The target is a bacterial DUF3630 domain-containing protein, and the binder is a nanobody directed at a site made mostly of β-strands.

Target sequence: MMKFTLEGNDCMPPISGGYLLIYRGSEEITVVSVPSPNFMADRYRDSVSENYDSFEDEKGNKFNINIWSSNVGVDWTLDVETEDGTLKEQIRVEYHANEF

Starting nanobody: QVQLVESGGGLVQPGGSLRLSCAASGFAISDYHMTWVRQAPGKGPEWIAVITRKGNIARTDSTKGRFTISRDNAKNTLYLQMTSLKPEDTALYYCAKLAPGGYSSLYAYRGPGTQVTVSS

Modelled complex:
């Protein structure tokens, strides 16, 4: 069993909401909502919201996702446990910020 | 041409339930990420939920699990099941076909919406 972490960020805050799509190669694993920050906060640190989730894919790989959103952007970490030594190169996380 | 038509809105009392429908034509809804959005008077649009091409869902945290997106690919129809409705849920609800893409999703098409009014 192996463990690894992927990290990412984006400077587009989820003004009208957002989500992360998580893929293994070309296969979608899941979608996770990005938390809504407090856009009424005067300071960055007061705007931060956090979400986390745990899931497994059909091959038994285990995932833990942590997401932080703020009035200036989004950050995430994805922790993975796997028996597949090639999985790290297959995992992609796409951030989709809904804009109106 | 591409068209989305919402239905199922109306006047409902607090605590009630509604099921919204979004009939799609001109494309297969299974080929796109599909979403529900609402807009209350005097407010900006608020995303509610997405269903991906594969059928995975994500929902906004503001509705606290009371709303569920689903679809029927054979009828080419998207649904929003709403429960435990509150006056703050009063809004115009519409569905949208999202453009394919990377970091941002833009509406390619949306419907005119169906009004939901929650009031005593």
């Amino acid at each position: 069993m192996m463990k690894f972490t992927l990290e990412g960020n984006d400077c587009m805050p989820p003004i009208s909401g957002g989500y992360l799509l998580i893929y293994r190669g070309s296969e979608e694993i899941t979608v996770v909502s990005v938390p809504s920050p407090n856009f009424m906060a005067d300071r960055y640190r007061d705007s931060v919201s956090e979400n986390y989730d745990s899931f497994e894919d059909e091959k038994g790989n285990k995932f833990n996702i942590n997401i932080w959103s703020s009035n200036v952007g989004v950050d995430w970490t994805l922790d993975v446990e796997t028996e597949d030594g090639t999985l790290k190169e297959q995992i992609r996380v796409e951030y989709h910020a809904n804009e109106f | 041409q591409v068209q989305l038509v919402e239905s199922g809105g109306g006047l409902v009392q607090p605590g009630g339930s509604l099921r919204l429908s979004c009939a799609a034509s001109g494309f297969a809804i299974s080929d796109y990420h599909m979403t529900w959005v609402r807009q209350a008077p005097g407010k900006g649009p608020e995303w509610i939920a997405v269903i991906t091409r594969k059928g995975n869902i994500a929902r906004t945290d503001s509705t606290k699990g009371r709303f569920t997106i689903s679809r029927d690919n054979a009828k080419n129809t998207l649904y929003l099941q709403m429960t435990s409705l509150k006056p703050e849920d009063t809004a115009l609800y519409y569905c949208a076909k999202l453009a394919p893409g990377g970091y941002s999703s833009l509406y390619a098409y949306r419907g005119p919406g169906t009004q939901v009014t929650v009031s005593s």

Residues are numbered sequentially along each chain, without an antibody numbering scheme. All structures and effects on binding are computed rather than measured.

In the starting model, the nanobody's CDR2 lies across target Y19, L21 and the strand from E28 to S33. Its framework meets target S33, N98 and F100, while CDR3 reaches Y19 and H96. Each variant is built on and compared with the working design, the best so far, which is initially the starting nanobody.

The first swap is T52W, and the predicted outcome is a large decline in binding. Binder T52, in CDR2, rests against target L21, E28 and V31 and hydrogen-bonds to E28. Tryptophan removes the hydroxyl and adds a large ring system, and the variant cannot be placed reliably on the target. Crowding and loss of the bond are both plausible causes.

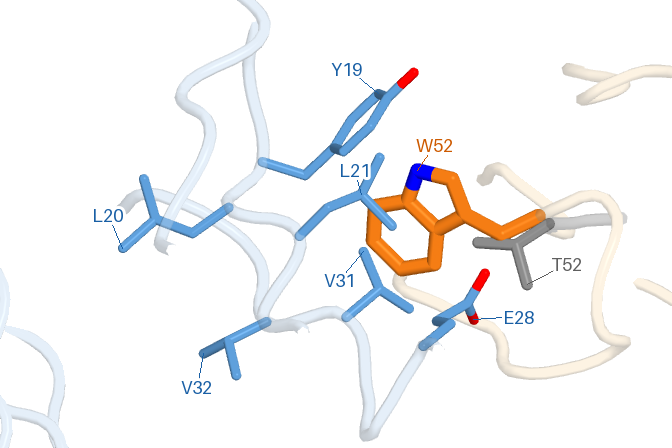
T52W laid onto the earlier pose near target Y19, L21, E28 and V31, with the old side chain gray, the new one orange and target residues blue. The close-ups each come from a single predicted structure, whose polar contacts are dashed; the discussion ignores those that don't recur across predictions.

For H33N/T52D/N56D/G102P, the computed verdict is strongly destabilizing for binding. In the working design, binder H33 contacts target L21, T52 and N56 both hydrogen-bond to target E28, and the G102 backbone bonds to target H96. No dependable pose emerges for the variant. Two aspartates beside E28 would probably repel it, although no single swap can be blamed.

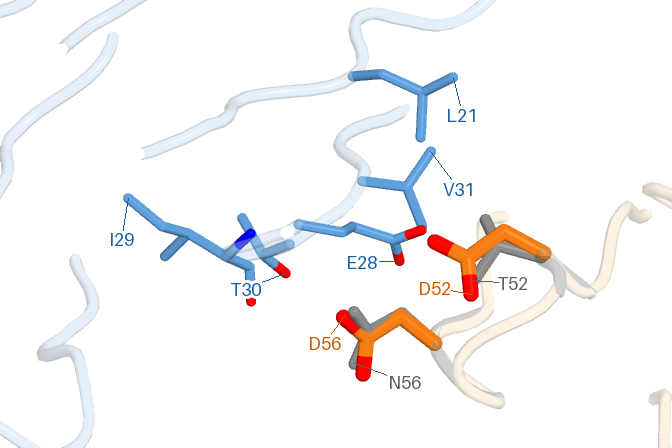
N56D and T52D laid onto the earlier pose, beside target L21 and E28 to V31.

The L98F variant is predicted to lose affinity. Binder L98, in CDR3, lies against target Y19. Phenylalanine could in principle pair with that ring, but the binding mode becomes uncertain, perhaps because the larger, stiffer side chain fits this loop less well.

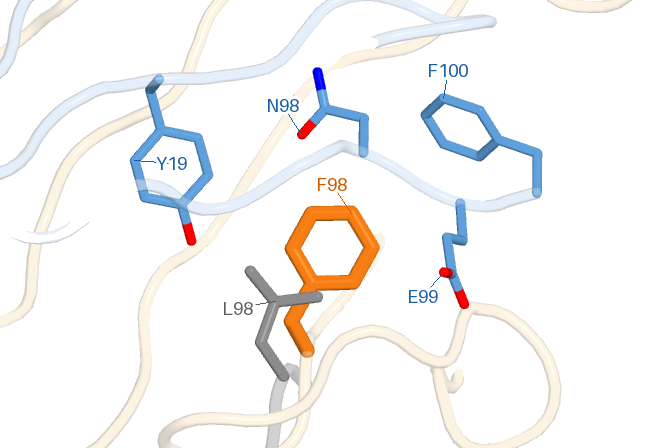
L98F with target Y19, N98, E99 and F100.

The swap T52F brings a steep decline in modelled binding, with no settled pose. Phenylalanine is hydrophobic, like target L21 and V31, but it is much larger than threonine and its side chain cannot hydrogen-bond to target E28. Extra nonpolar surface apparently does not compensate.

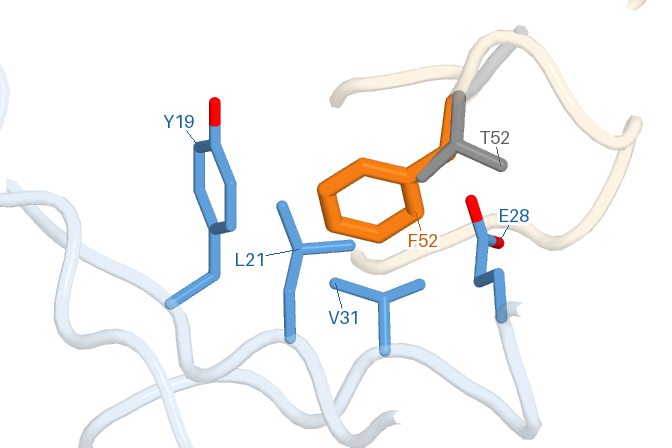
T52F laid onto the earlier pose among target Y19, L21, E28 and V31.

The verdict on T52S is a strong predicted destabilization of the complex, whose geometry is left unresolved. Serine keeps a hydroxyl that could reach target E28 and is too small to crowd the site. What it lacks is threonine's methyl group, suggesting that the branch matters too, either by filling space near target L21 and V31 or by orienting the hydroxyl.

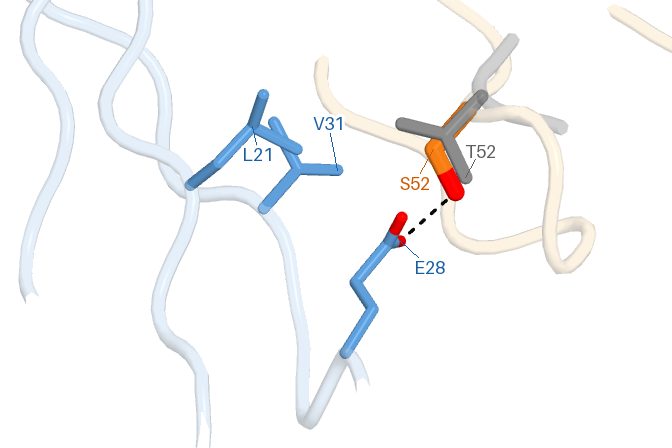
T52S with target L21, E28 and V31.

The T52R/G101Y/Y103W/L106G variant loses much of its predicted affinity. Binder G101, Y103 and L106 only graze target H96, A97 and E99, respectively, and the new contacts cannot be assigned. Arginine could pair with target E28 but may be too long for the space T52 occupies, and the CDR3 swaps may also contribute.

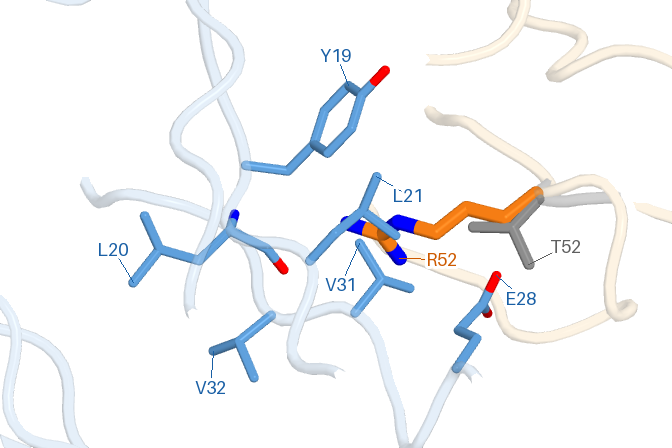
T52R laid onto the earlier pose near target Y19, L21, E28 and V31.

With V50T/A58S/Y103R/L106I, the expected outcome is a large decline in binding. Binder V50 sits against target Y19 and A58 against V31, V32 and S33, whereas the two CDR3 positions are peripheral. Placing hydroxyls in these largely nonpolar CDR2 contacts may be costly, but without a trustworthy pose or separate swaps this remains an inference.

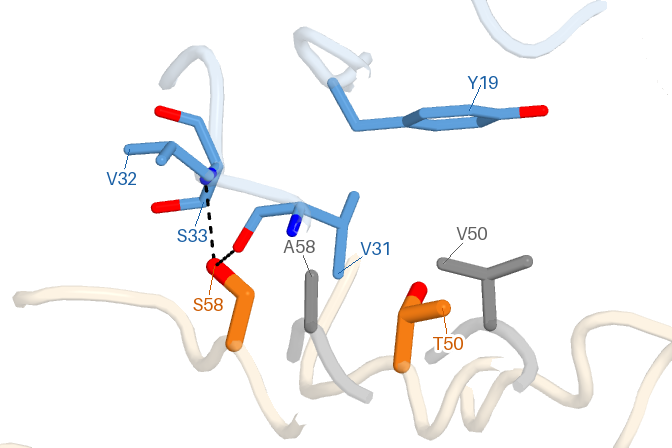
A58S and V50T with target Y19, V31, V32 and S33.

For T52L, the computed verdict is strongly destabilizing, and no clear binding mode remains. Leucine offers aliphatic surface to target L21 and V31 but no hydroxyl to E28. Read alongside serine, it suggests that this position needs both threonine's compact branched shape and its hydrogen bond.

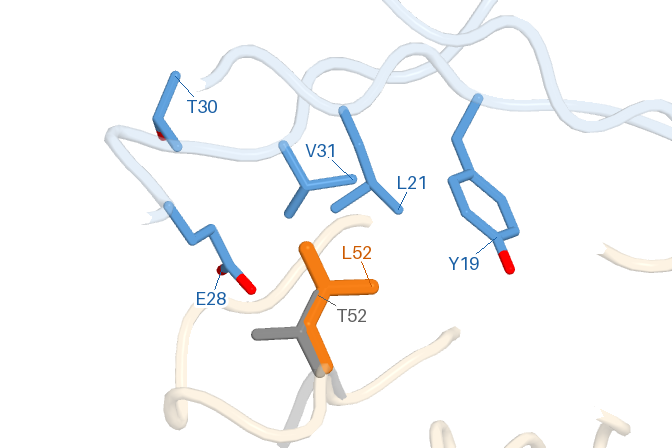
T52L laid onto the earlier pose among target Y19, L21, E28, T30 and V31.

The G102P variant gains greatly in predicted affinity and becomes the working design. Proline gives up glycine's backbone hydrogen bond to target H96 and only brushes that residue. Elsewhere, binder T35 gains contact with target F100 and W47 with Y19 and F100, while binder H33 eases away from target L21. Proline restricts the backbone, so it may hold CDR3 in a shape that seats the framework better. Its earlier appearance alongside three other swaps concealed this benefit.

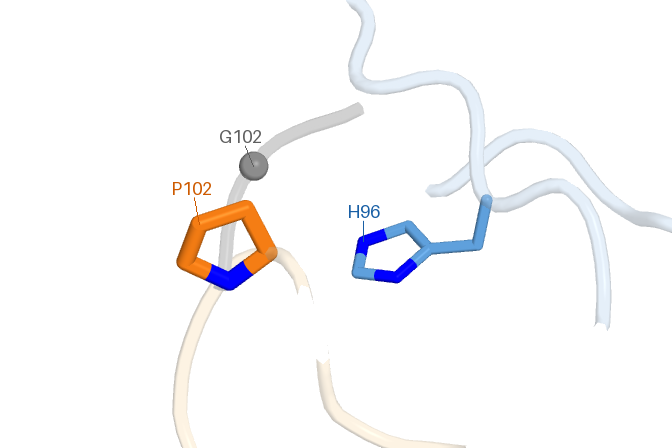
G102P beside target H96.

The swaps T52N/I57T/G101Q/S105D produce a sharp decline in predicted binding and leave the pose uncertain. Binder I57 and G101 have little contact to lose, but T52 bonds to target E28, and S105 lies against target N98 and F100 while bonding to the E99 backbone. Replacing T52 and putting a negative charge near E99 are both plausible liabilities.

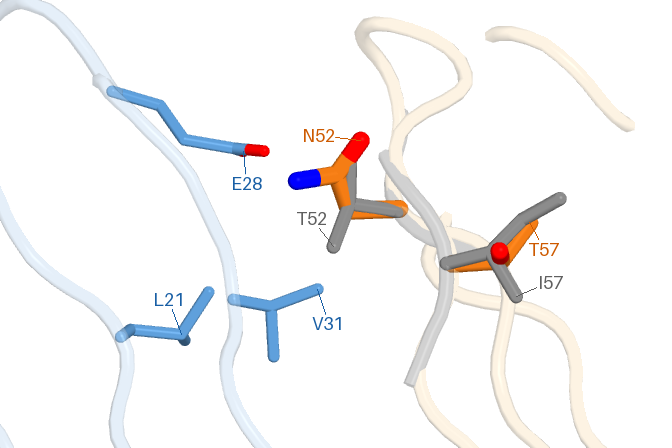
T52N and I57T laid onto the earlier pose, with target L21, E28 and V31.

The verdict on H33D/I57Y/L98F/S104R is strongly destabilizing for modelled binding. Binder D33 gains a hydrogen bond to target Y19, F98 trades target F100 for Y19 and N98, R104 reaches target M12, and position 57 stays marginal. A salt bridge also forms between binder K54 and target E27. However, the T35 and W47 contacts that arrived with G102P disappear, which may outweigh these additions.

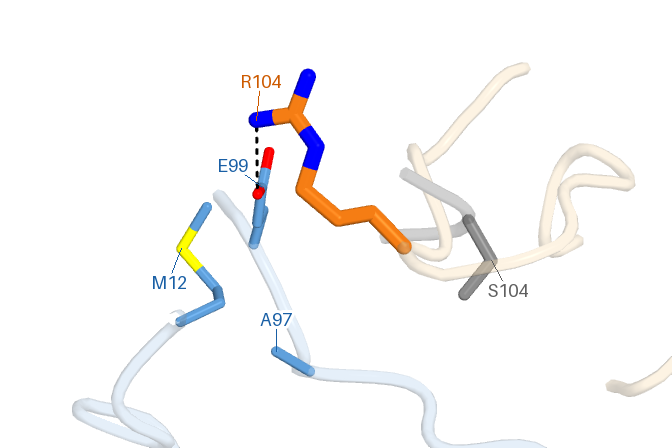
S104R with target M12, A97 and E99, the old binder laid onto the new pose.

The S104Y variant is predicted to lose affinity heavily. Serine skims target Y19 and H96, whereas tyrosine settles against target M12. Binder K54 again pairs with target E27, but T35 loses target F100 and W47 loses G17 and Y19. As with arginine, a large side chain directed toward M12 seems to unsettle the framework contacts in this version of the loop.

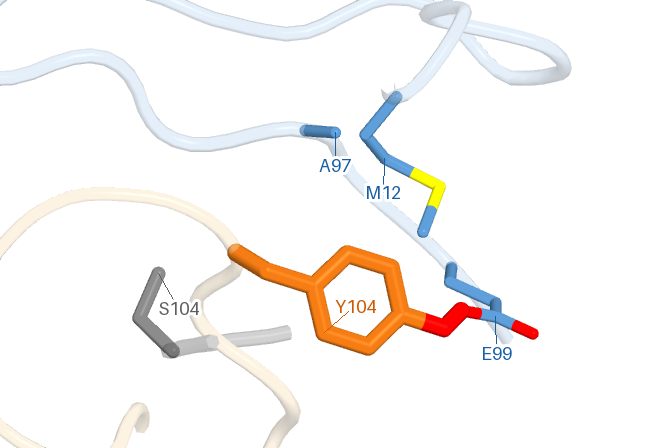
S104Y with target M12, A97 and E99, the old binder laid onto the new pose.

Making the swaps T52S/R59L/G101M/S105R leads to a large decline in computed binding, with no reliable pose. They affect the T52 contacts at target E28 and V31, the residue whose backbone bonds to target S33, a glancing contact with H96, and the S105 contacts at N98 to F100. T52S was unfavorable alone and is a likely contributor.

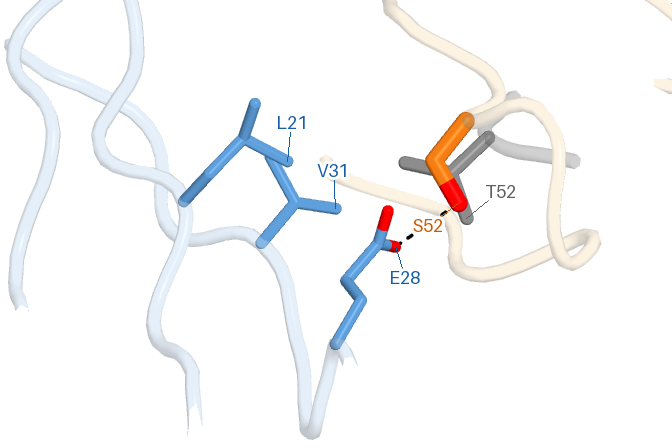
T52S beside target L21, E28 and V31.

For L98E/S104Y/S105G/L106Y, the predicted verdict is stabilizing, and all four swaps join G102P in the working design. Binder E98 exchanges leucine's contact with target F100 for a hydrogen bond to H96. Y104 now lies against target E94 and H96 and bonds to E94, while Y106 remains marginal. The G105 backbone bonds to target H96 and to the E99 backbone. Elsewhere, binder Y103 gains a bond to target E99 and H33 and T52 regain L21, although T35 loses F100 and D61 its bonds to S36. Glycine may let the loop approach the strand and redirect the tyrosine that was unfavorable alone, but the credit belongs to the set.

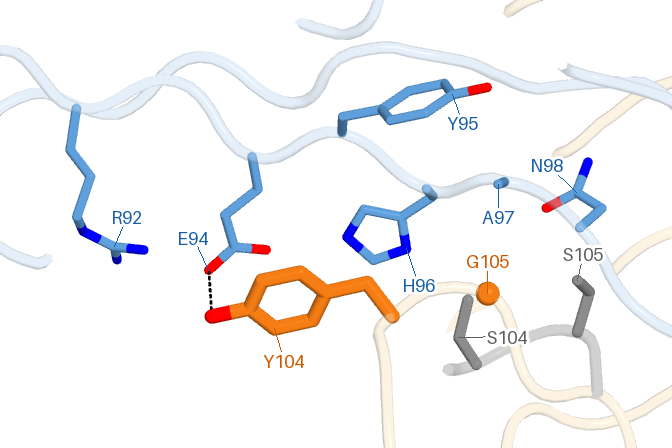
S105G and S104Y with target R92 and E94 to N98, the old binder laid onto the new pose.

The A28T/P100D/Y104S/Y106L variant loses predicted affinity. Binder positions 28 and 100 make no lasting target contact before or after, and 106 stays peripheral. S104 gives up the bond to target E94, Y103 loses target E99 and W47 loses target F100, despite new bonds to target S16 and Y19. Removing the binder's P100 could loosen CDR3, though that swap is not isolated.

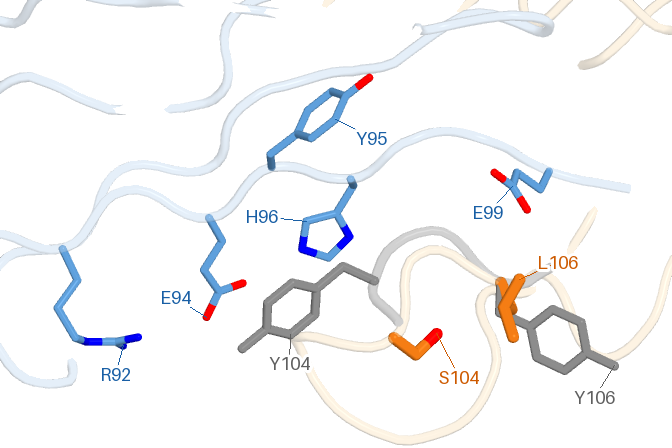
Y104S and Y106L with target R92, E94, Y95, H96 and E99.

The binder is changed by T52M/N56A/G105Y/Y106R, and the modelled outcome is a large decline, with no well-defined complex. Both CDR2 side chains that bond to the target E28 side chain are removed, including N56, which also contacts target I29 and T30. Tyrosine may additionally obstruct the close approach of binder G105 to target H96 and E99, whereas position 106 has little contact to lose.

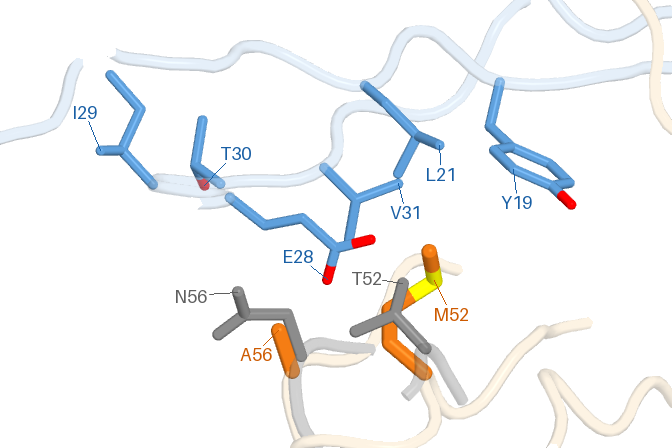
T52M and N56A with target Y19, L21 and E28 to V31.

On Y104S alone, the computed verdict is roughly neutral, and the working design keeps its tyrosine. Serine still contacts target H96 but loses E94, so the tyrosine's hydrogen bond appears to add little, perhaps because water can replace it. The decline with A28T/P100D/Y104S/Y106L therefore probably involves the other swaps.

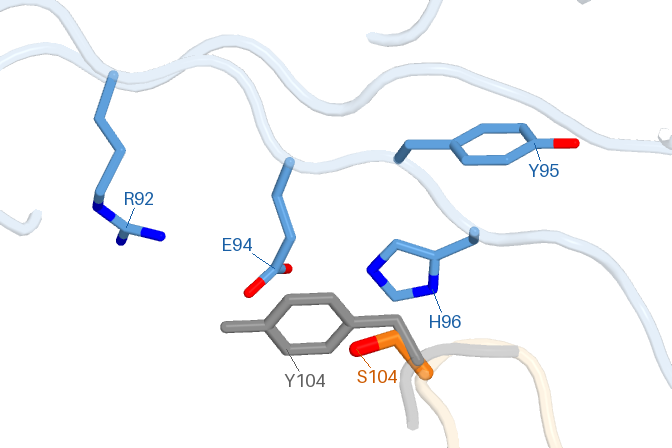
Y104S with target R92, E94, Y95 and H96.

The G105M variant is expected to lose affinity. Methionine gains contact with target M12 and E99 but forfeits glycine's backbone bonds to H96 and E99. Binder Y103 and Y104 also lose their bonds to target E99 and E94, consistent with a long side chain pushing the loop away from the strand.

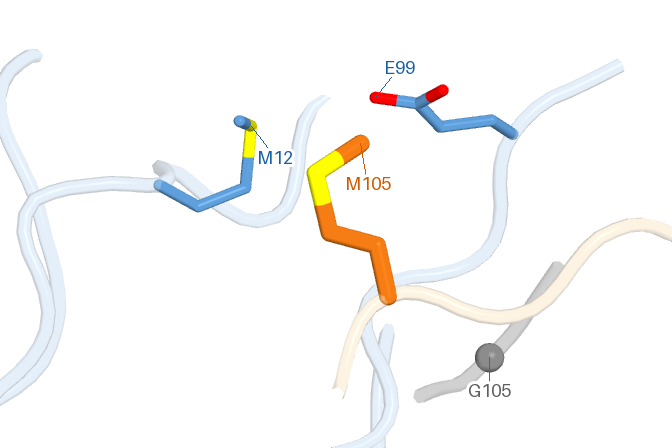
G105M with target M12 and E99, the old binder laid onto the new pose.

The best design overall carries L98E/G102P/S104Y/S105G/L106Y. It has a confidently modelled interface and is predicted to bind far better than the starting nanobody.

Final sequence: QVQLVESGGGLVQPGGSLRLSCAASGFAISDYHMTWVRQAPGKGPEWIAVITRKGNIARTDSTKGRFTISRDNAKNTLYLQMTSLKPEDTALYYCAKEAPGPYYGYYAYRGPGTQVTVSS

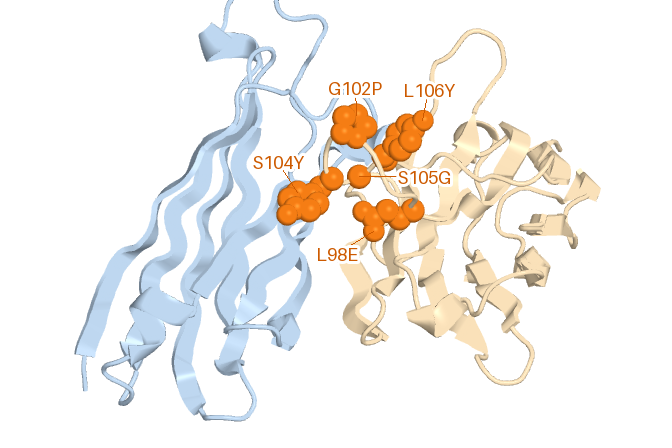
The final complex, with the target pale blue, the binder pale orange and side chains that differ from the start as orange spheres.

Against this target, the predictions favor keeping CDR2 as it starts. The clearest preference is threonine at binder position 52, compact against target L21 and V31 and bonded to E28. Serine, leucine, phenylalanine and tryptophan each fare far worse there. Binder K54 and N56 add bonds around target E28, while nonpolar V50 and small A58 cover Y19 and V31 to S33, though none of these is tested alone. Acidic side chains near E28 are probably best avoided. In the framework, hydrophobic V37, P45 and W47 meet target F100, and every variant in which W47 is seen to lose contact with Y19 or F100 has lower predicted affinity.

In CDR3, the predictions seem to favor shape over bulk: proline at 102, and glycine at 105 with its backbone bonded to target H96 and E99. Around them, binder E98, Y103 and Y107 offer hydrogen-bonding side chains to target H96, E99 and Y19, respectively. Position 104 accepts serine or tyrosine in the final loop, although tyrosine is unfavorable in the earlier one. Large side chains that reach toward target M12 from 104 or 105 are best avoided, since in these models the new contact comes with the loss of others along the strands.